# Tuning a nanobody against a winged helix-turn-helix regulator

The target was a winged helix-turn-helix transcriptional regulator from Actinomycetota.

Target sequence: MTDDALERVGTALADPTRRRILLVLLDRGAYPAELADALGAGRTNISNHLACLRGCGLVRATREGRQVRYELSSPRLAHALADLIDLELEVEQHHNDLDGRG

Starting nanobody, numbered sequentially along the chain: QVQLVESGGGSVQAGGSLRLSCAASGSYIAIYYMAWFRQAPGKGREGVAVIRRKPRYADAVKGRFTISQDNAKNTLYLQMNSLKPEDTAMYYCAAVNIVFASEPNLNEGDYSYWGQGTQVTVSS

Backbone model:
């Protein structure tokens, strides 16, 4: 239970399409059709990923007439995602470290 | 959506220095590629500098201008040294979400969001 939020965020971030959706939503709220157009992805694919993100608690849906507008579920999440994007990880170069290793 | 507001423009004599700032609000600059453009009277808008993994500069400003950003302050900067009369222009901050670009260049069409500009005037 103590790592439940980490598991949900980790699951969401594992998929490249969900990462791209989150990057758009960091910019602004969006409708599924807009996300599909902007990302060059199928509407069913976008809808499935939005369902996953909503089920994980990362996005919320607001009904606006005949459309549903999606946005990040909280400003705290937005801040956390922006900080993750800003990270400068120093990745070890295993194959470059080794003089005789393959 | 991100809103961009430039400041720090003004009048200086040739050889002088100015530091431009571009304050962002409504979003985080960490999710954008950020750039400076300029437009002299009667001319098109031209790229000055873009910050990516490495900064890239227009040839006319290399060695004199430095682009930088402070993500904690949500602000982009342009340090302008050794200013020349040909640097006289309206200077604009520009941004494009990293999801829509891969290593954008100094082309106006690469960017989606723009500030209103700040005037820089360099007298002889």
């Amino acid at each position: 239970m103590t790592d439940d939020a980490l598991e949900r965020v980790g699951t969401a971030l594992a998929d490249p399409t969900r990462r791209r959706i989150l990057l758009v939503l960091l910019d602004r709220g969006a409708y599924p059709a807009e996300l599909a157009d902007a990302l060059g992805a199928g509407r069913t694919n976008i809808s499935n990923h939005l369902a996953c993100l909503r089920g994980c608690g990362l996005v919320r849906a607001t009904r606006e007439g005949r459309q549903v507008r999606y946005e990040l579920s909280s400003p705290r999440l937005a801040h956390a995602l922006a900080d993750l994007i800003d990270l400068e990880l120093e990745v070890e170069q295993h194959h470059n470290d080794l003089d005789g290793r393959g | 959506q991100v809103q961009l507001v430039e400041s720090g423009g003004g009048s200086v004599q040739a050889g002088g220095s100015l530091r431009l700032s571009c304050a962002a609000s409504g979003s985080y600059i960490a999710i954008y590629y950020m750039a400076w453009f300029r437009q002299a009277p009667g001319k098109g808008r031209e790229g000055v500098a873009v910050i990516r993994r490495k900064p890239r500069y227009a040839d006319a400003v290399k060695g004199r201008f430095t682009i930088s950003q402070d993500n904690a302050k949500n602000t982009l900067y342009l340090q302008m040294n050794s200013l020349k009369p040909e640097d006289t222009a309206m200077y604009y901050c520009a941004a494009v979400n990293i999801v829509f670009a891969s290593e954008p260049n100094l082309n106006e069409g690469d960017y989606s969001y723009w500030g209103q500009g700040t005037q820089v005037t360099v007298s002889s």

All structures and all effects of sequence changes described here were predicted by computer, not measured.

## CDR1 and the target helix around His79

Round 1 made Y28F+R53K in the binder. Tyr28, in CDR1, lay against the target's Leu26, Ala78, His79 and Ala82, while Arg53, in CDR2, had no lasting contact with the target. The pair was predicted to be beneficial, and this design became the current lead.

Phe28 touched the same residues as the tyrosine, suggesting that this largely nonpolar patch had little need of the hydroxyl. Lys53 found no stable partner either, so the contacts did not explain the gain, and neither change could be credited alone.

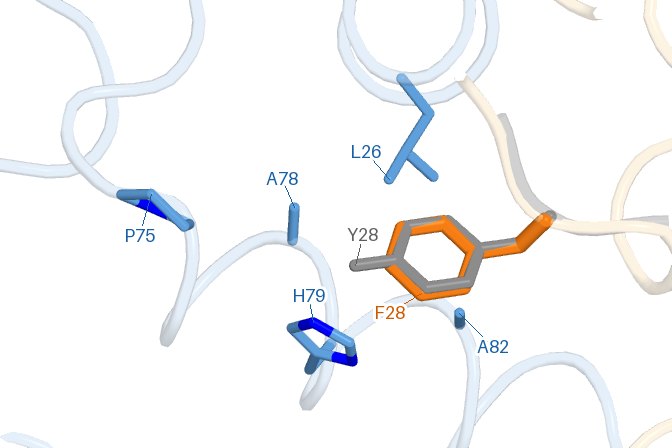
Y28F near target Leu26, Ala78, His79 and Ala82, with the old side chain in gray, the new one in orange and target residues in blue. These views use one predicted model apiece and draw its polar contacts as dashes; some don't hold up in repeat predictions, and the text doesn't count them.

## CDR1 and CDR3 along the target's Arg20 to Asp27

Round 2 combined F28L+Y32R+I98F+F100S. In the current lead, Phe28 covered the target patch around His79, Tyr32 hydrogen-bonded to target Asp27, and Ile98 and Phe100 rested on target Leu23 and Ala38, respectively. The set was predicted to be strongly deleterious and was dropped. No reliable binding arrangement emerged, so there were no new contacts to read. Stripping aromatic rings from several sites may have cost too much packing.

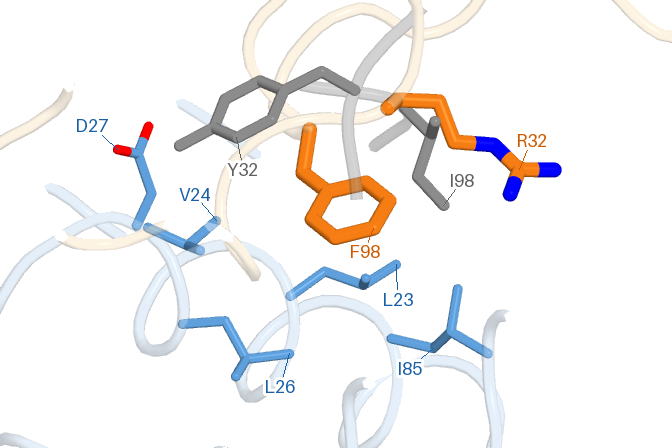
I98F and Y32R overlaid on the current lead's pose, near target Leu23, Val24, Leu26 and Asp27.

Round 3 tested S27I alone. The binder's Ser27 had formed a hydrogen bond to the backbone of target Leu26. This change was predicted to be highly deleterious, leaving the nanobody's placement uncertain. Isoleucine has a bulky, branched side chain with no hydrogen-bond donor, which probably suited the exposed backbone at the end of the target helix poorly.

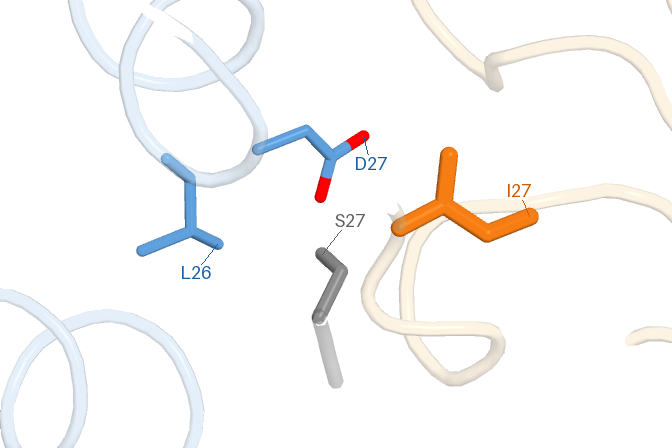
S27I beside target Leu26 and Asp27.

In round 4, F28P+Y32D replaced the ring lying on the target's His79 patch and the tyrosine bonded to target Asp27. The predicted effect was severely deleterious, and the complex could not be modelled with confidence. Proline may have distorted CDR1, while the new aspartate would have brought a negative charge close to the acidic target Asp27.

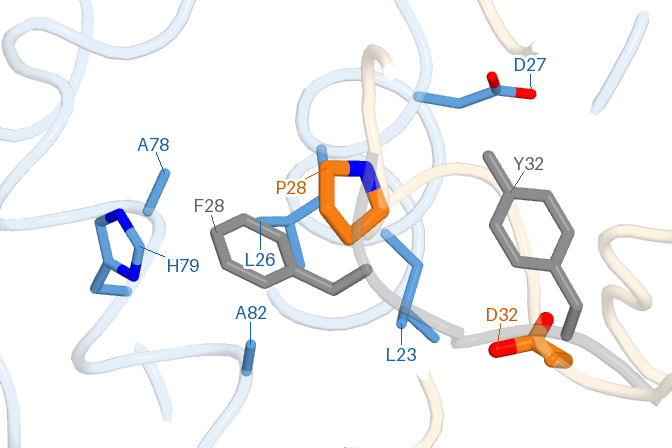
F28P and Y32D superimposed on the current lead's pose, with target Leu26, Asp27, Ala78, His79 and Ala82.

Round 5 introduced I31S where the binder's Ile31 had nestled against target Leu26 and Asp27. Serine was predicted to be strongly deleterious, with no dependable docking. Because the change came alone, it marked Ile31 as important, most likely because its hydrocarbon bulk covered a surface that a small polar side chain could not.

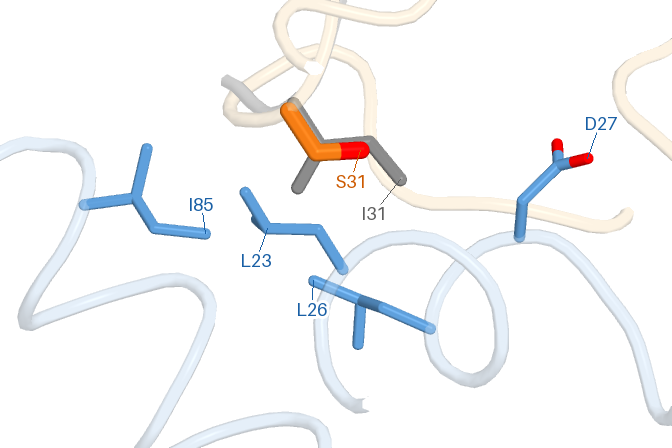
I31S among target Leu23, Leu26, Asp27 and Ile85.

Round 6 moved to CDR3 with I98D+V99H. Both original residues touched target Leu23, and Val99 also met target Arg20. A large deleterious effect was predicted, and the binder had no well-defined position. Placing a charge and a polar ring against a leucine plausibly spoiled a hydrophobic contact, although the two effects could not be separated.

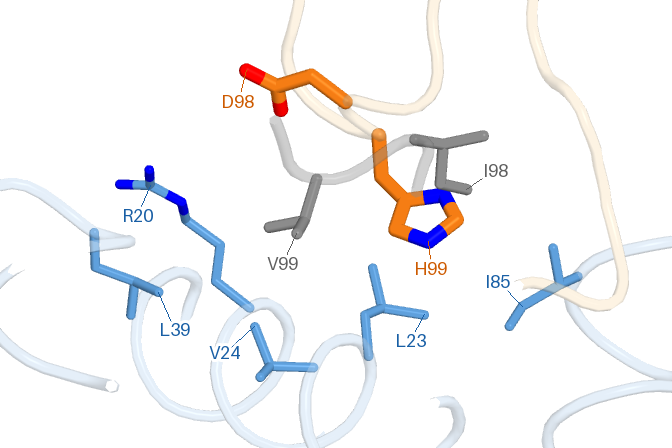
I98D and V99H near target Arg20, Leu23 and Val24.

Round 7 brought S27D+Y32W, altering the serine bonded to the backbone of target Leu26 and the tyrosine bonded to target Asp27. Together they were predicted to be highly deleterious, and no trustworthy complex resulted. A charged aspartate side chain cannot donate a hydrogen bond to a backbone carbonyl, and tryptophan may have been too large to reproduce the tyrosine's geometry.

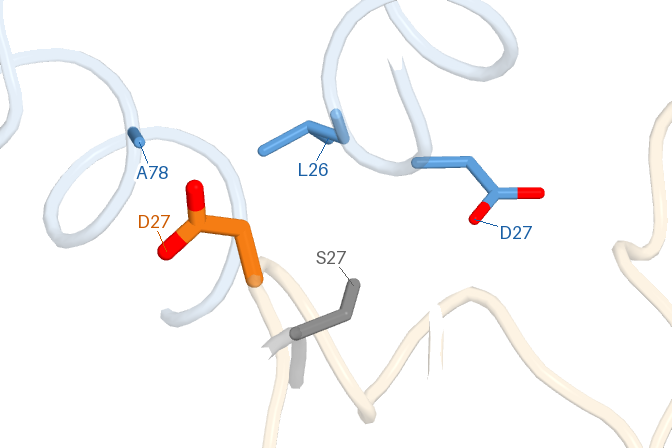
S27D placed on the current lead's pose, beside target Leu26, Asp27 and Ala78.

In round 8, Y32R+Y113R exchanged binder tyrosines from CDR1 and CDR3, each of which leaned on target Asp27 and hydrogen-bonded to it. The exchange was predicted to be severely deleterious, with the binding geometry unresolved. Arginine is a common partner for aspartate, but here opposite charge apparently could not make up for the shape of the rings and the placement of their hydroxyls.

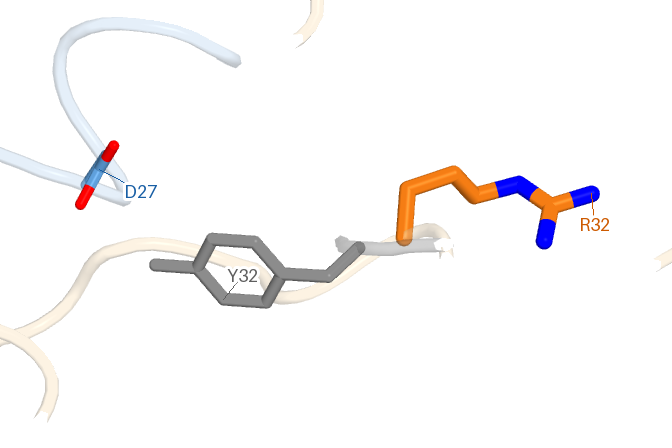
Y32R overlaid on the current lead's pose, next to target Asp27.

## The CDR3 tip and the CDR1 edge

Round 9 made the single change F100A, at the CDR3 residue whose ring had reached target Ala38. It was predicted to be strongly deleterious. The nanobody still docked, but Ala100 made no consistent contact, and a new contact between binder Val99 and target Val24 did not compensate. A methyl group was presumably too short to span the gap that the ring had filled.

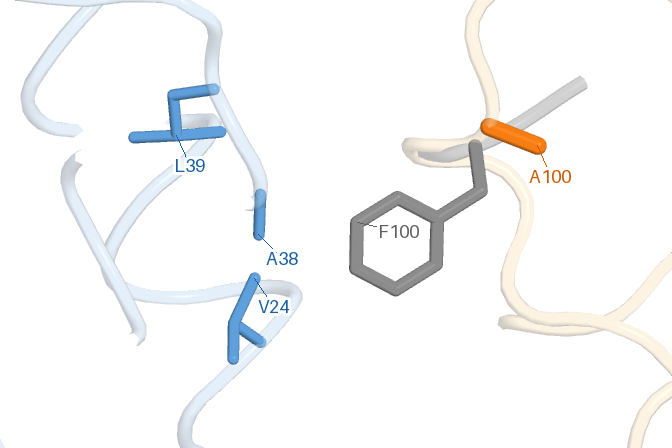
F100A with target Val24, Ala38 and Leu39.

Round 10 applied S27D+F28Y+Y32F+F100N. On the target, the outgoing residues had engaged the Leu26 backbone, the His79 patch, Asp27 and Ala38, respectively. The combination was predicted to be highly deleterious and gave no credible placement. Tyrosine at position 28 had been accommodated in the starting design, so the likelier causes were the missing donors at binder positions 27 and 32 and the missing ring at 100.

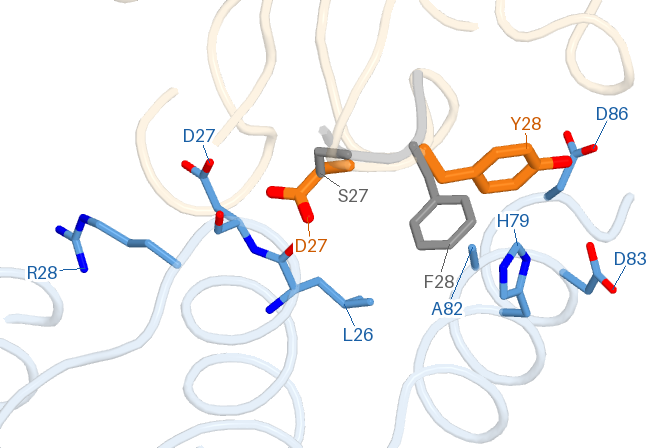
F28Y and S27D superimposed on the current lead's pose, near target Leu26, Asp27, His79 and Ala82.

Round 11 tried S27R, again replacing the serine that bonded to the backbone of target Leu26. Arginine was predicted to be beneficial, and it joined Y28F+R53K in the current lead.

The binder's Arg27 hydrogen-bonded to the backbone of target Leu26 and Asp27 and lay along the latter. Meanwhile, binder Lys53 gained hydrogen bonds to the backbone of target Asp86 and Leu87 and settled against Glu88. In exchange, binder Gln1 lost its backbone bond to target Asp27, and Phe28 left target Leu26. Unlike isoleucine, arginine could still donate hydrogen bonds, and its reach and positive charge probably suited this acidic edge.

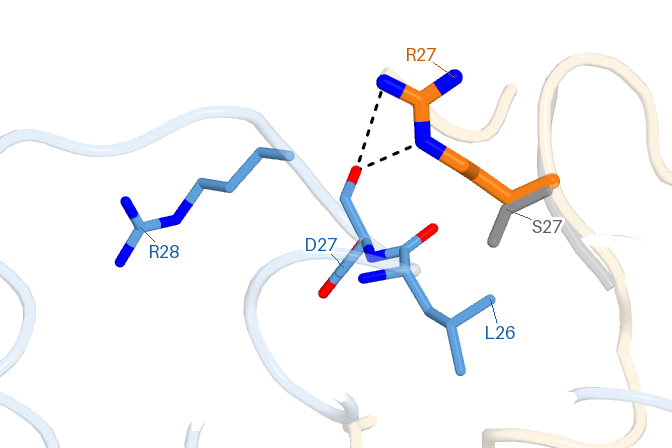
S27R beside target Leu26, Asp27 and Arg28.

## The target face from Ala78 to Asp86

Round 12 combined F28Y+A30S+R52H+P104G. Phe28 sat on target Ala78, His79 and Ala82, and Ala30 touched target Asp86. Arg52 only grazed target Ile85, and Pro104 had no regular partner. The set was predicted to be beneficial, and all four changes passed into the current lead.

Ser30 now hydrogen-bonded to target Asp86 and touched Ala82. The restored Tyr28 kept the phenylalanine's contacts, His52 remained marginal, and Gly104 did not engage the target. Lys53 traded its bond to the backbone of target Asp86 for packing against that residue. Giving the carboxylate a serine hydroxyl was the most visible explanation for the gain, but no variant isolated it.

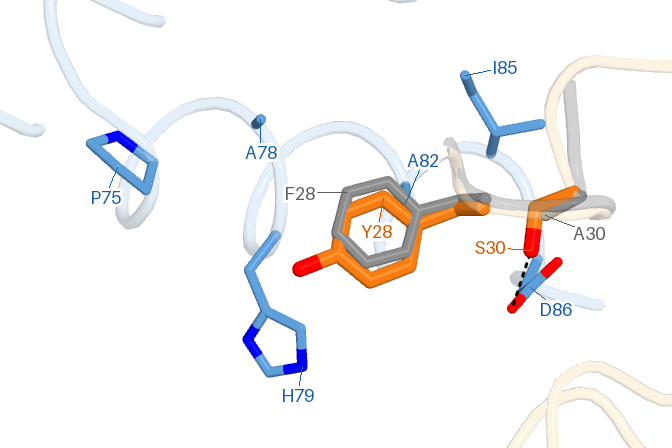
F28Y and A30S along target Ala78, His79, Ala82 and Asp86.

Round 13 tested Y28W at the binder ring resting on target Ala78, His79 and Ala82. The prediction was deleterious, so tyrosine stayed. Trp28 touched the same residues, but Ser30 lost its hydrogen bond to target Asp86. The larger ring may have nudged CDR1 out of position without finding any new partner.

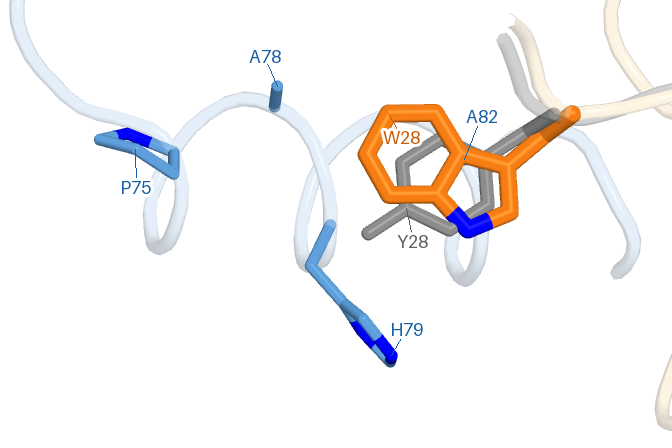
Y28W against target Pro75, Ala78, His79 and Ala82.

## The loops surrounding target Leu23 and Asp27

In round 14, R27K+Y32N altered binder residues that both pressed on target Asp27, with Arg27 bonded to its backbone and Tyr32 to its side chain. The pair was predicted to be strongly deleterious, and no convincing complex formed. Lysine kept the charge and asparagine could still donate hydrogen bonds, which suggested that shape and reach also mattered at one or both positions.

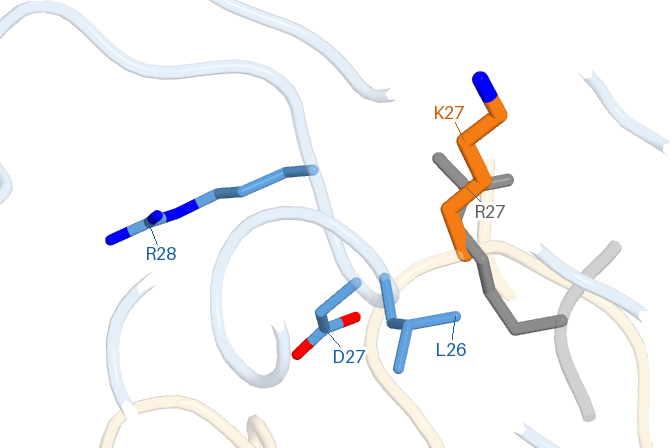
R27K placed on the current lead's pose, near target Leu26, Asp27 and Arg28.

Round 15 made Y28F+Y32S+N97G+I98V. Tyr28 lay on the target's His79 patch, Tyr32 bonded to target Asp27, Asn97 linked that aspartate to the backbone of target Leu23, and Ile98 touched the same leucine. A severely deleterious effect was predicted, with no reliable orientation for the binder. Phenylalanine had served at position 28 before and I98V was conservative, so the loss of hydrogen bonds from Tyr32 and Asn97 seemed the likeliest cause.

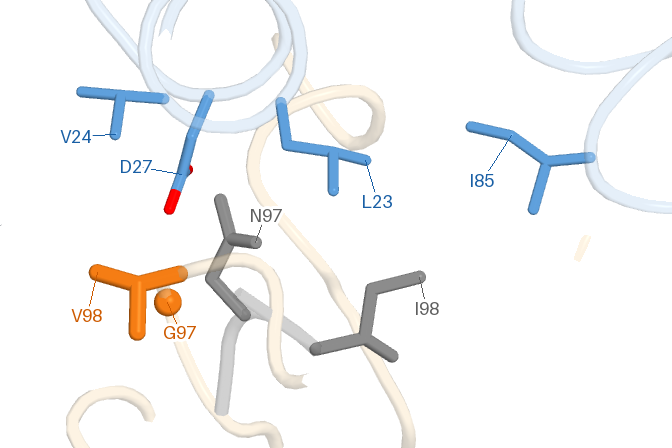
I98V and N97G overlaid on the current lead's pose, with target Leu23, Val24 and Asp27.

Round 16 paired R27S+V99A. Arg27 had held the backbone of target Asp27, and Val99 had rested on target Arg20 and Leu23. This variant was predicted to be deleterious and was set aside.

Ser27 only brushed target Leu26 and Asp27, while Ala99 still touched Leu23 and bonded to Arg20 through its own backbone. Binder Gln1 and Phe100 picked up contacts with target Arg28 and Val24, respectively. However, target Asp86 lost its bond to Ser30 and its packing with the framework residue Asn71, and target Asp27 lost its bond to Asn97. Either shorter side chain could have let the binder shift.

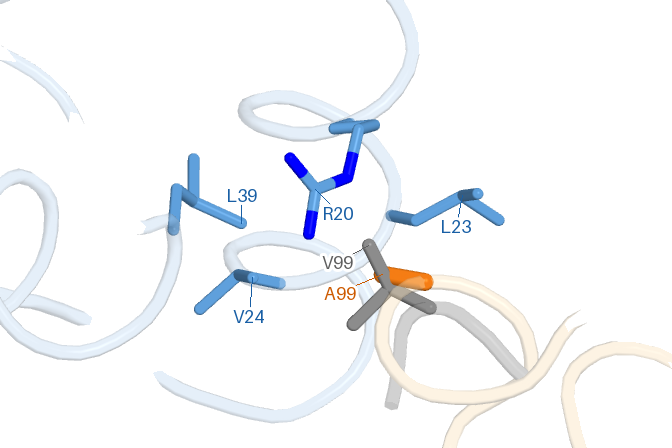
V99A near target Arg20, Leu23, Val24 and Leu39.

## CDR2 at target Glu88 and the neighbouring loops

Round 17 introduced K53R+R56K+N97L+F100Y. Lys53 bonded to the backbone of target Ile85 and Leu87 and touched Asp86 and Glu88, whereas Arg56 had no persistent contact. Asn97 bonded to target Asp27 and the Leu23 backbone, and Phe100 met target Ala38. The group was predicted to be strongly deleterious.

The modelled interface nevertheless remained extensive. Arg53 bonded to the target backbone from Ile85 to Leu87, Tyr100 touched target Val24 and Ala38, and Lys56 stayed unengaged. Arg27 and Ser30 gained bonds to the backbone of target Leu26 and Ala82, respectively, although Ser30 lost its bond to Asp86. Leu97 sat against target Leu23, Val24 and Asp27 without the asparagine's hydrogen bonds. Covering polar groups with a nonpolar side chain may have outweighed the added contacts, though N97L was never tested alone.

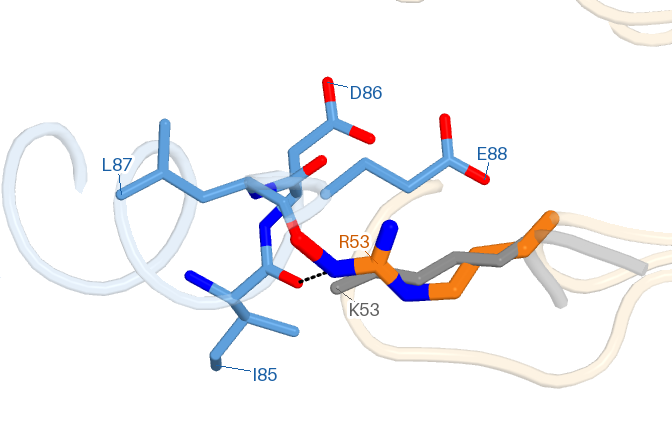
K53R alongside target Ile85, Asp86, Leu87 and Glu88.

Round 18 rewrote much of CDR1 with R27Y+Y28F+I31H+Y32H. Arg27 and Tyr32 had bonded to target Asp27, Ile31 had touched target Leu26 and Asp27, and Tyr28 had occupied the His79 patch. These changes were predicted to be highly deleterious.

In the model, Tyr27 took over target His79 and Ala82, leaving Phe28 just skimming target Asp27. Both histidines bonded to that aspartate and His31 still touched Leu26, but binder Tyr113 no longer leaned on the aspartate. The loop appeared to have rearranged into a poorer fit despite its hydrogen bonds.

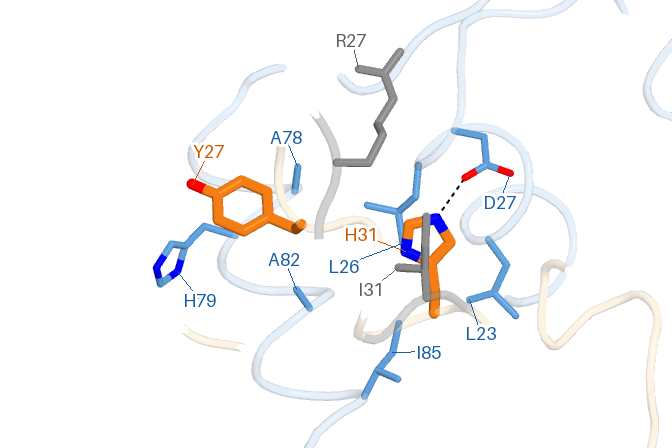
I31H and R27Y with target Leu26, Asp27, His79 and Ala82.

## CDR3 beside target Arg20

Round 19 tested V99G, at the binder valine lying against target Arg20 and Leu23. Glycine was predicted to be strongly deleterious. Its backbone bonded to Arg20, but the packing on Leu23 disappeared. Phe100 gained a contact with target Val24, while Asn97 lost its bond to target Asp27. Alanine had kept the Leu23 contact in the milder setback of round 16, consistent with a need for nonpolar bulk at position 99. Glycine may also have loosened the loop.

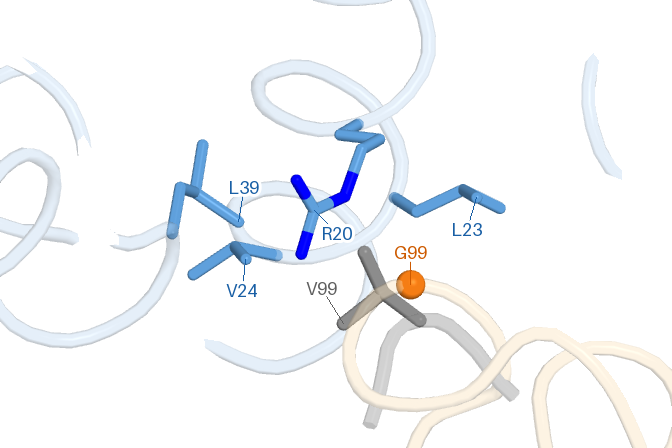
V99G beside target Arg20, Leu23, Val24 and Leu39.

## The whole interface

The best design was the one from round 12, predicted to be far better than the starting nanobody. It carried S27R+A30S+R52H+R53K+P104G, with position 28 back at its original tyrosine.

Its sequence was: QVQLVESGGGSVQAGGSLRLSCAASGRYISIYYMAWFRQAPGKGREGVAVIHKKPRYADAVKGRFTISQDNAKNTLYLQMNSLKPEDTAMYYCAAVNIVFASEGNLNEGDYSYWGQGTQVTVSS

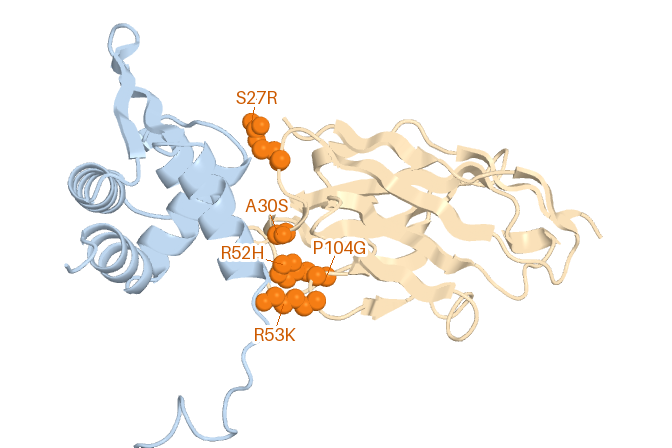
The whole complex, with the target in pale blue, the binder in pale orange and side chains that differ from the start as orange spheres.

The predictions favored a binder that surrounded target Asp27 with well-placed hydrogen-bond donors: Tyr32, Asn97 and Tyr113 for its side chain, and Arg27 for its backbone. Every variant lacking Tyr32 fared much worse, although each also carried other changes. Around this polar centre, the models preferred nonpolar packing, with Ile31 on target Leu26, Ile98 and Val99 on target Leu23, and the Phe100 ring on target Ala38. Single changes gave the clearest support for Arg27, Ile31, Val99 and Phe100.

On the target helix bearing His79, the predictions accepted tyrosine or phenylalanine at binder position 28. Farther along, the favored design offered Ser30 and Asn71 as donors to target Asp86, and Lys53 to the nearby backbone. His52 and Gly104 were carried along without any evident role at the interface.

The predictions argued against shrinking binder positions 31, 99 or 100, placing isoleucine at 27, or enlarging 28 to tryptophan. Less directly, they also disfavored replacing the neutral donors around the side chain of target Asp27, even with residues that offered opposite charge or extra packing.